# Mutating an antibody Fv against a bacterial DUF4878 domain-containing protein

The target is a bacterial DUF4878 domain-containing protein: MKNTKYLSVLLAALFLFAACGKSGDSSLSDPKGSIAYQFELLKAGDVDKLKACFTERLRERITKDLVDKAKEKAGQYTIDDLFASSESGEYEGKKTTKVKMKNGRTLTTLVETDGKWLADTIWFN

The starting Fv has heavy (HC) and light (LC) chains, each numbered sequentially: VH: QVQLQQSGAELARPGASVKLSCKASGYTFTSYAMNWVKQRTGQGLEWIGEINTSTGYAYYNEKFKGKATLTADKSSSTAYMQLSSLTSEDSAVYFCTRDTEPEPPSGQDSLYWGQGTLVTVSA VL: QAVVTQESALTTSPGETVTLTCRSSTGAVTAIESLNWVQEKPDHLFTGLIGGASNRMPGVPARFSGSLIGDKAALTITGAQTEDEAIYFCALAMLIGLVFGGGTKLTVL

Computed backbone of the complex, before any changes:
Amino acid sequence: MKNTKYLSVLLAALFLFAACGKSGDSSLSDPKGSIAYQFELLKAGDVDKLKACFTERLRERITKDLVDKAKEKAGQYTIDDLFASSESGEYEGKKTTKVKMKNGRTLTTLVETDGKWLADTIWFN
Amino acid sequence: QVQLQQSGAELARPGASVKLSCKASGYTFTSYAMNWVKQRTGQGLEWIGEINTSTGYAYYNEKFKGKATLTADKSSSTAYMQLSSLTSEDSAVYFCTRDTEPEPPSGQDSLYWGQGTLVTVSA
Amino acid sequence: QAVVTQESALTTSPGETVTLTCRSSTGAVTAIESLNWVQEKPDHLFTGLIGGASNRMPGVPARFSGSLIGDKAALTITGAQTEDEAIYFCALAMLIGLVFGGGTKLTVL
């Protein structure tokens, strides 16, 4: 009996790195780059580019009203609040990365699609 | 299935210390933070603190700093809370609860709860 | 520090639809500030019902549903049953820590 649910590989690598300075689509090639880019887009209120950081099933949920409200709170956080460490895994044949906050809670799970790490939960609402 | 099995009731005198345990099963212990919650009779719930079970780092409600100490043992999948310098105000039921997680595609899980440990402090 | 406010008590009857509400003093919640509904039954039996405002936990009856309406979260029980008599807590999972509402005592007569 083989269930293909999440396989969590327990390798908590503690990387103390500054927020990525990259911009644009290339930031999605790296899990921390993906979160940093999403955070910058949220602070900028860029709805269309923010949608592209999420899996297709979530994009219609990312509305202007949602982004505008979340933008108001975004200044309370830093990239280090959002991304402390990560856990690699697999789901239905795709690579995943659970983004872990400082307290060990998962902010979102990123799913690798064609070299891009896309968020599969809306972490800002 | 997720289970959090807490240690048995404690009867203590003022000034003593007690150490409560919470043994986790049915999930990867180090993948989820563990919280501790206090409930006094007829009163609401108070968050005491949480521990990152992977790193062992703990965060505390300011009200409980110096009162509670959180630890975790990865090898036994067990979280601990020590309560020190006990007073009658510490008489309560104490719960461990596993923190929430987003789970694609379904969304965010809710909290899983232990059965609670009654602590009674009396002269 | 956020304050979570709930009705102190509500009364309903078997078969009725009842809605419990939860409000954070910091306004609308985000996924970082995950909103949860928790049921307490006698002998301190706590069960997580709803995570992420609307995600029903496995084994929770379909009559329970969660939603967000403006700056409030709602727990709706469609067709309340006598075993639904309990205390219902709203729990807000913050970036660090949890904030609980005062709980709503639901009576089913």

Every structure and binding outcome described here comes from computational prediction rather than measurement.

## Round 1: LC L95G

LC L95, in CDR-L3, rests against target Y77, D81 and M101 and makes a backbone hydrogen bond to N103. With glycine in its place, predicted binding is weaker, and the starting design remains the parent. The variant cannot be placed reliably, but losing the leucine's nonpolar packing is a plausible cause.

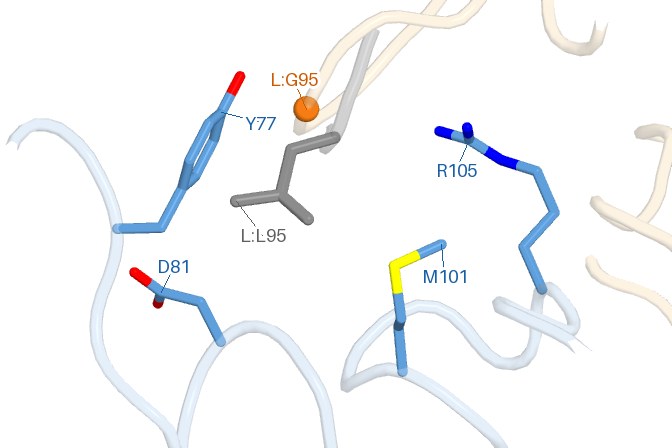
LC L95G overlaid on the parent's pose, with the old residue in gray, the new in orange, and target Y77, D81, M101 and R105 in blue. Here and below, any dashes link polar atoms that lie close in one sampled model; the text counts only contacts that most of the models share.

## Round 2: LC I32S

Serine replaces LC I32, a CDR-L1 residue that contacts target Y77, L107 and W123 and pairs backbones with W123. The mutation is expected to help, and the variant becomes the parent.

The serine only grazes target R61, I122 and N125, but the pose shifts. LC A28 now meets target N125, LC A31 meets target L66, and LC E33 forms a salt bridge with target R57. The benefit probably comes from this new seating, which a smaller side chain may permit.

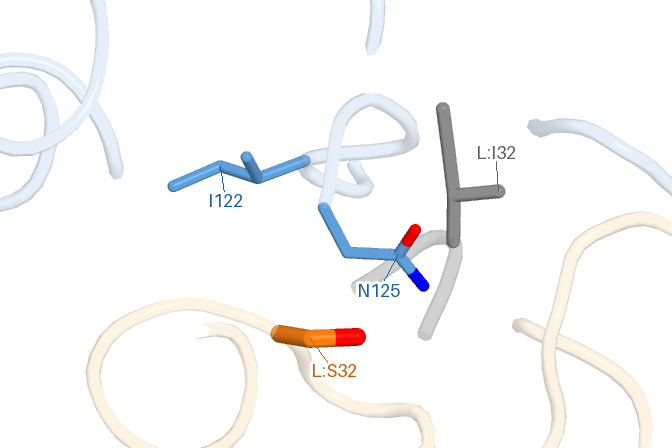
LC I32S near target I122 and N125, with the earlier binder overlaid on the new pose.

## Round 3: LC M94D

LC M94, in CDR-L3, lies against target N125 and hydrogen-bonds through its backbone to R105. Aspartate here is predicted to be tolerated without gain, so the parent stays. The backbone bond survives, a salt bridge to target K73 appears, and HC P104 gains contact with target D120. The new charge pair may merely offset the lost methionine packing.

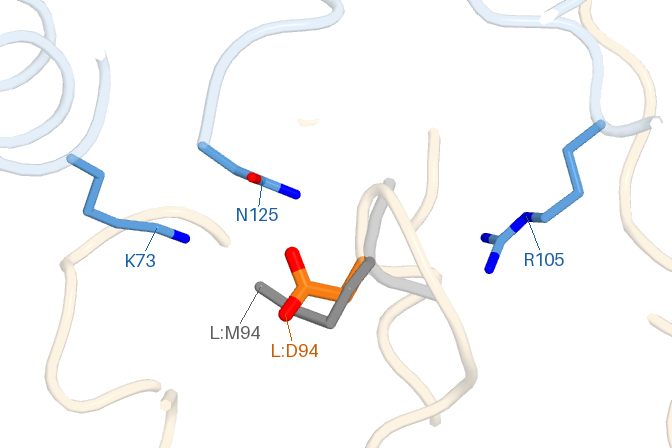
LC M94D with target K73, R105 and N125.

## Round 4: LC I96M

LC I96, also in CDR-L3, only brushes target N103 and R105. The methionine variant ranks higher and is carried forward. Methionine makes no consistent contact with the target, so the contacts do not explain the gain.

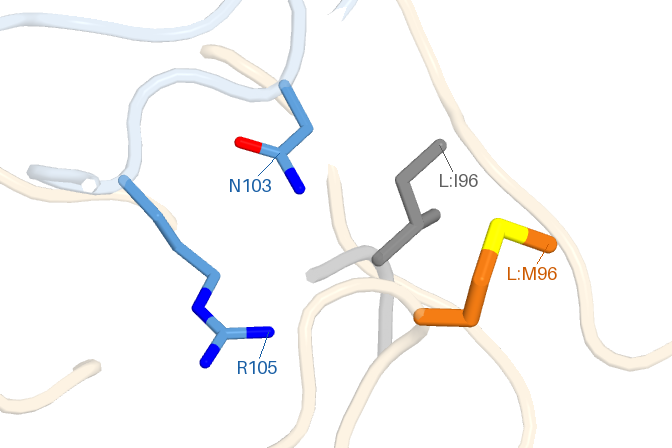
LC I96M with target N103 and R105.

## Round 5: HC P104I

HC P104, in CDR-H3, sits against target Y91, T109 and V111. When it becomes isoleucine, predicted binding is essentially unchanged, and the parent is kept. Isoleucine retains target Y91 and T109 and exchanges V111 for D120, suggesting that another nonpolar side chain can cover this surface about equally well.

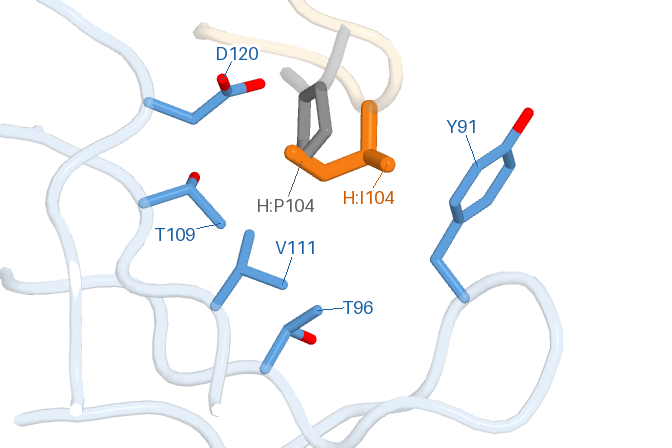
HC P104I with target Y91, T109, V111 and D120.

## Round 6: HC N52Y and LC L95K

Tyrosine replaces HC N52 in CDR-H2, and lysine replaces LC L95. The asparagine hydrogen-bonds to the target backbone at K102 and N103 and fits against N103 and G104. The leucine, in the current pose, touches target Y77, L82 and M101.

Together the mutations are predicted to be severely damaging, and neither is kept. No reliable pose emerges. A bulky ring could crowd the target loop, and a charge could be costly in the leucine's nonpolar site, but this round cannot separate the two effects.

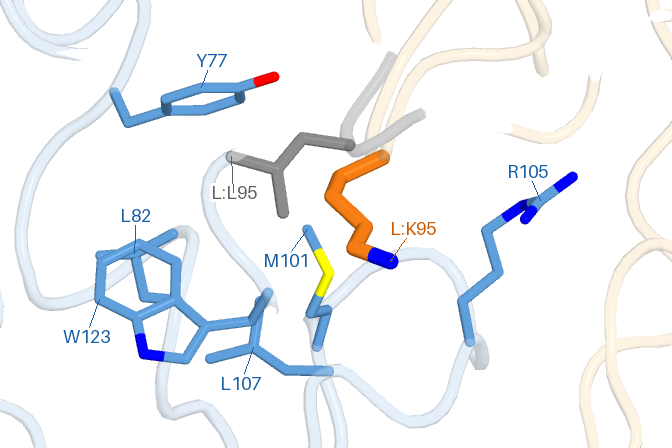
LC L95K with target Y77, L82, M101 and W123.

## Round 7: LC L95R

Here LC L95 alone changes, putting arginine where leucine meets target Y77, L82 and M101. Predicted binding is much weaker, so leucine stays.

Arginine still contacts target Y77 and M101, reaches L107 and makes a backbone hydrogen bond to R105. However, contact with target L82 disappears, as does that between HC A33 and target G104. Arginine's hydrocarbon stem can pack, but its charged tip probably suits this hydrophobic patch poorly.

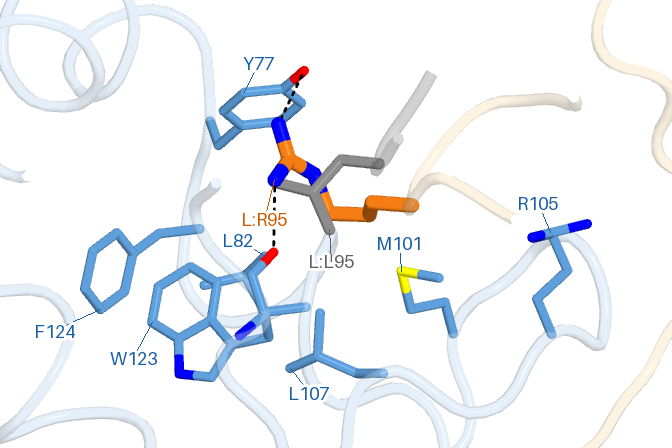
LC L95R with target Y77, L82, M101, R105 and L107.

## Round 8: HC A33T and LC A28H

HC A33, which touches target G104 from CDR-H1, becomes threonine. LC A28, a CDR-L1 residue with no consistent target contact in this parent, becomes histidine. The pair ranks about level with the parent and is not adopted.

Threonine hydrogen-bonds to the target backbone at N103, G104 and R105 and leans on R105. Histidine hydrogen-bonds to target D65 and touches L66. Meanwhile, packing is lost between HC E50 and target R105 and between HC P102 and target T121. These losses, along with the cost of stripping water from polar groups, may cancel the gains.

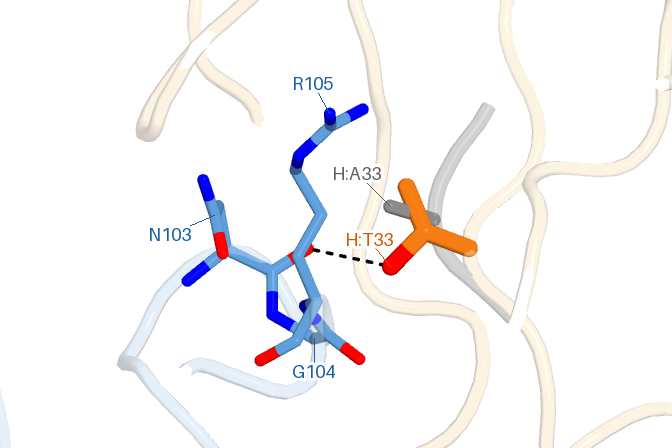
HC A33T with target N103, G104 and R105.

## Round 9: LC L95D

Aspartate brings a short, acidic side chain to LC 95, where leucine contacts target Y77, L82 and M101. The mutation is expected to hurt considerably and is discarded.

A hydrogen bond to target Y77 replaces the packing. HC residues 104 to 106 gain contacts, but HC E50 and HC D99 stop packing against target R105, and HC E101 loses its salt bridge to target K100. Since glycine and both signs of charge fare poorly, the site appears to need hydrophobic bulk.

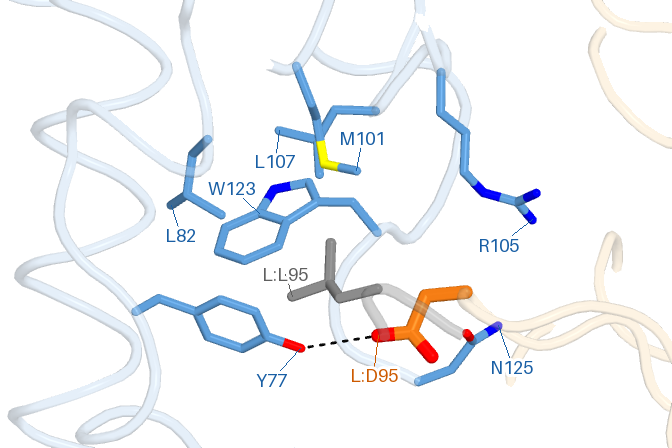
LC L95D with target Y77, L82, M101 and R105.

## Round 10: HC N52R

Arginine replaces HC N52, which hydrogen-bonds to and nestles against the target's K102–G104 loop. Predicted binding is sharply reduced, and the parent stands. Without a dependable pose, the cause is uncertain. Both arginine and the earlier tyrosine are much larger than asparagine, so a close approach to this backbone may require a compact polar residue.

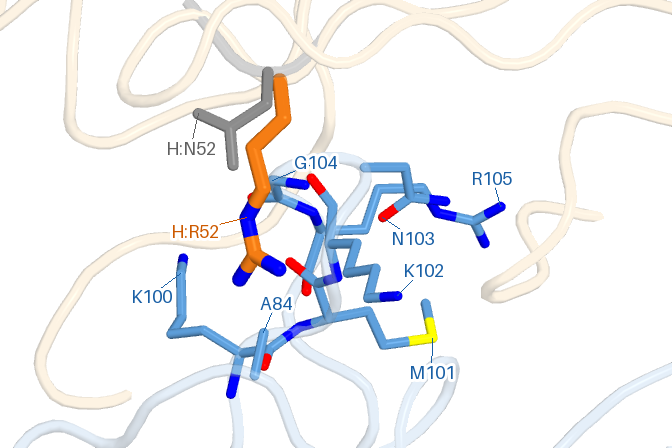
HC N52R overlaid on the parent's pose, near target K102, N103 and G104.

## Round 11: HC S106W

HC S106, in CDR-H3, makes only glancing contact with target R57 and D120. Tryptophan leaves predicted binding about the same and is not retained. It settles against target D120, but an aromatic ring probably gains little beside a carboxylate.

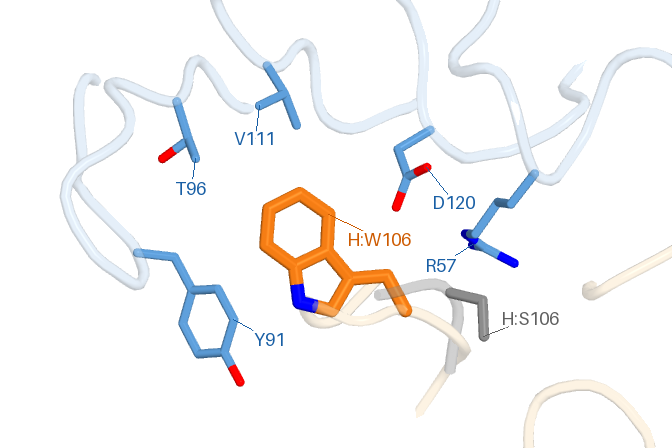
HC S106W with target R57, Y91 and D120.

## Round 12: HC P105G and LC A93I

Glycine replaces HC P105 in CDR-H3, and isoleucine replaces LC A93 in CDR-L3. The proline touches target Y91 and makes a backbone hydrogen bond to R57, while the alanine scarcely reaches target R105 and N125. The combination is predicted to be advantageous, and both mutations enter the parent.

Glycine gives up the packing but makes backbone hydrogen bonds to both target R57 and D120. The isoleucine backbone bonds to target N125. HC D99 loses its packing and salt bridge with target R105, and HC E103 loses its salt bridge with target K98. Better backbone positioning may outweigh these losses, although neither mutation can be credited alone.

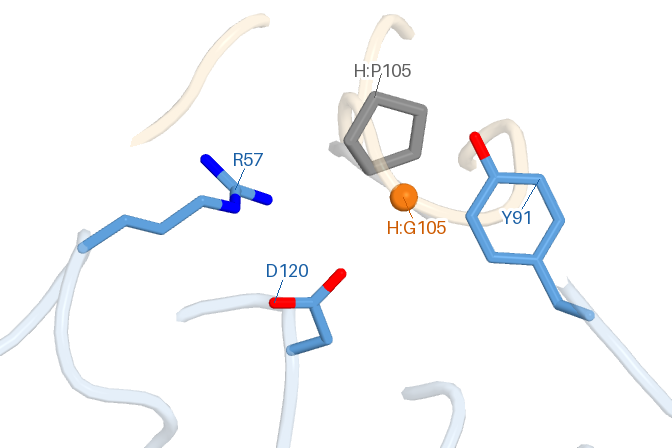
HC P105G with target R57, Y91 and D120.

## Round 13: HC S106D

HC S106, which now makes a backbone hydrogen bond to target R57, becomes aspartate. The variant ranks alongside the parent, so serine stays.

Despite its opposite charge, aspartate only skims target R57. Elsewhere, hydrogen bonds form between HC E101 and the backbone of target T106 and between the LC L95 backbone and target N125, while HC P102 loses its packing against target T106. With tryptophan also neutral, the side chain at HC 106 seems to matter little.

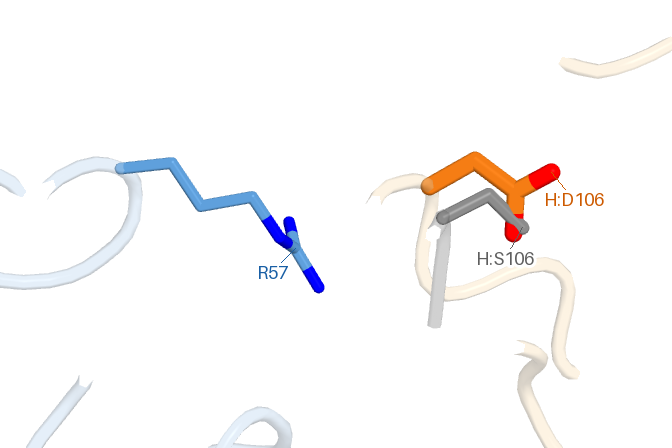
HC S106D with target R57.

## Round 14: HC P104N

Asparagine replaces HC P104, which rests on target Y91 in this parent. The variant ranks far lower and is dropped.

Asparagine hardly contacts target Y91. HC D99 regains its salt bridge to target R105, but the bridges from HC E101 to target K100 and LC E33 to target R57 break, as does the HC G105 backbone bond to target D120. Because isoleucine is tolerated, nonpolar packing may matter more than proline's ring. That comparison predates HC P105G, however, so rigidity could also count here.

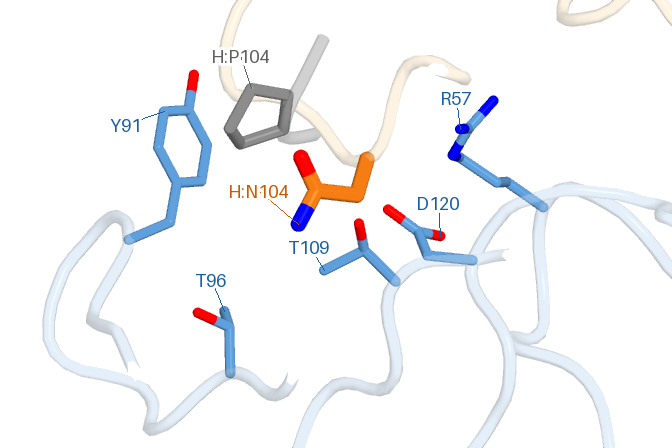
HC P104N with target R57, Y91, T109 and D120.

## Round 15: LC M96F

LC M96 lies at the fringe of target Y77 and R105. With phenylalanine, predicted binding is improved, and the mutation is kept. The new ring packs against target Y77, probably extending the nonpolar contact made by neighboring LC L95.

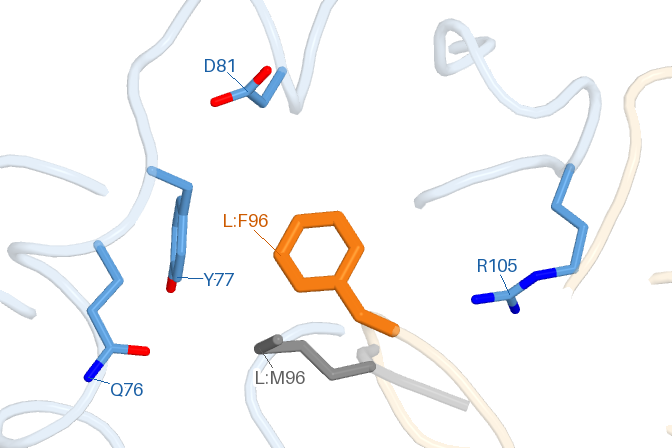
LC M96F with target Q76, Y77, D81 and R105.

## LC I32S, LC A93I, LC I96F and HC P105G together

The best design carries these mutations, with LC 96 reached by way of methionine. Its predicted binding is much stronger than that of the starting Fv, and its interface is modelled with confidence.

Its sequence is: VH: QVQLQQSGAELARPGASVKLSCKASGYTFTSYAMNWVKQRTGQGLEWIGEINTSTGYAYYNEKFKGKATLTADKSSSTAYMQLSSLTSEDSAVYFCTRDTEPEPGSGQDSLYWGQGTLVTVSA VL: QAVVTQESALTTSPGETVTLTCRSSTGAVTASESLNWVQEKPDHLFTGLIGGASNRMPGVPARFSGSLIGDKAALTITGAQTEDEAIYFCALIMLFGLVFGGGTKLTVL

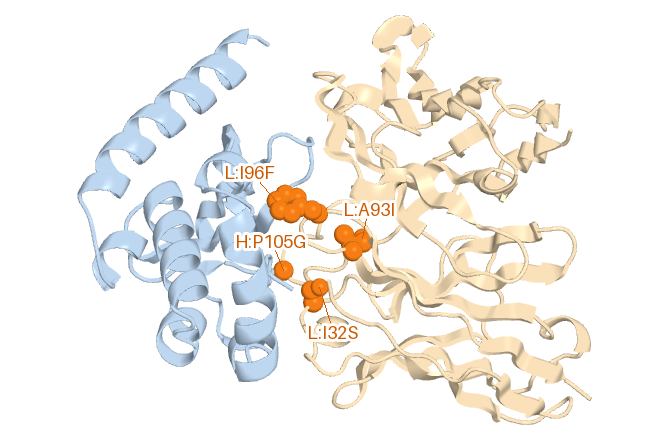
The whole complex, with the target in pale blue, the binder in pale orange, and side chains that differ from the start as orange spheres.

## What this target wants from a binder

The predictions favor a hydrophobic anchor in CDR-L3: leucine at LC 95 against target Y77, L82, M101 and W123, supported by phenylalanine at LC 96. They also favor a compact asparagine at HC 52 against the target's K102–G104 loop, and a nonpolar residue such as proline at HC 104 against target Y91.

Around these anchors, acidic side chains meet basic ones: HC E50 pairs with target R105, HC E101 with target K100, and LC E33 with target R57 and R61. Serine is preferred to isoleucine at LC 32, apparently for the pose it allows. Glycine at HC 105 and isoleucine at LC 93 are favored as a pair, both bonding through their backbones.

The predictions disfavor glycine or charge at LC 95, a large residue such as arginine at HC 52, and polar asparagine at HC 104. Extra contacts alone, such as a salt bridge at LC 94 or a large ring at HC 106, are not enough to improve predicted binding.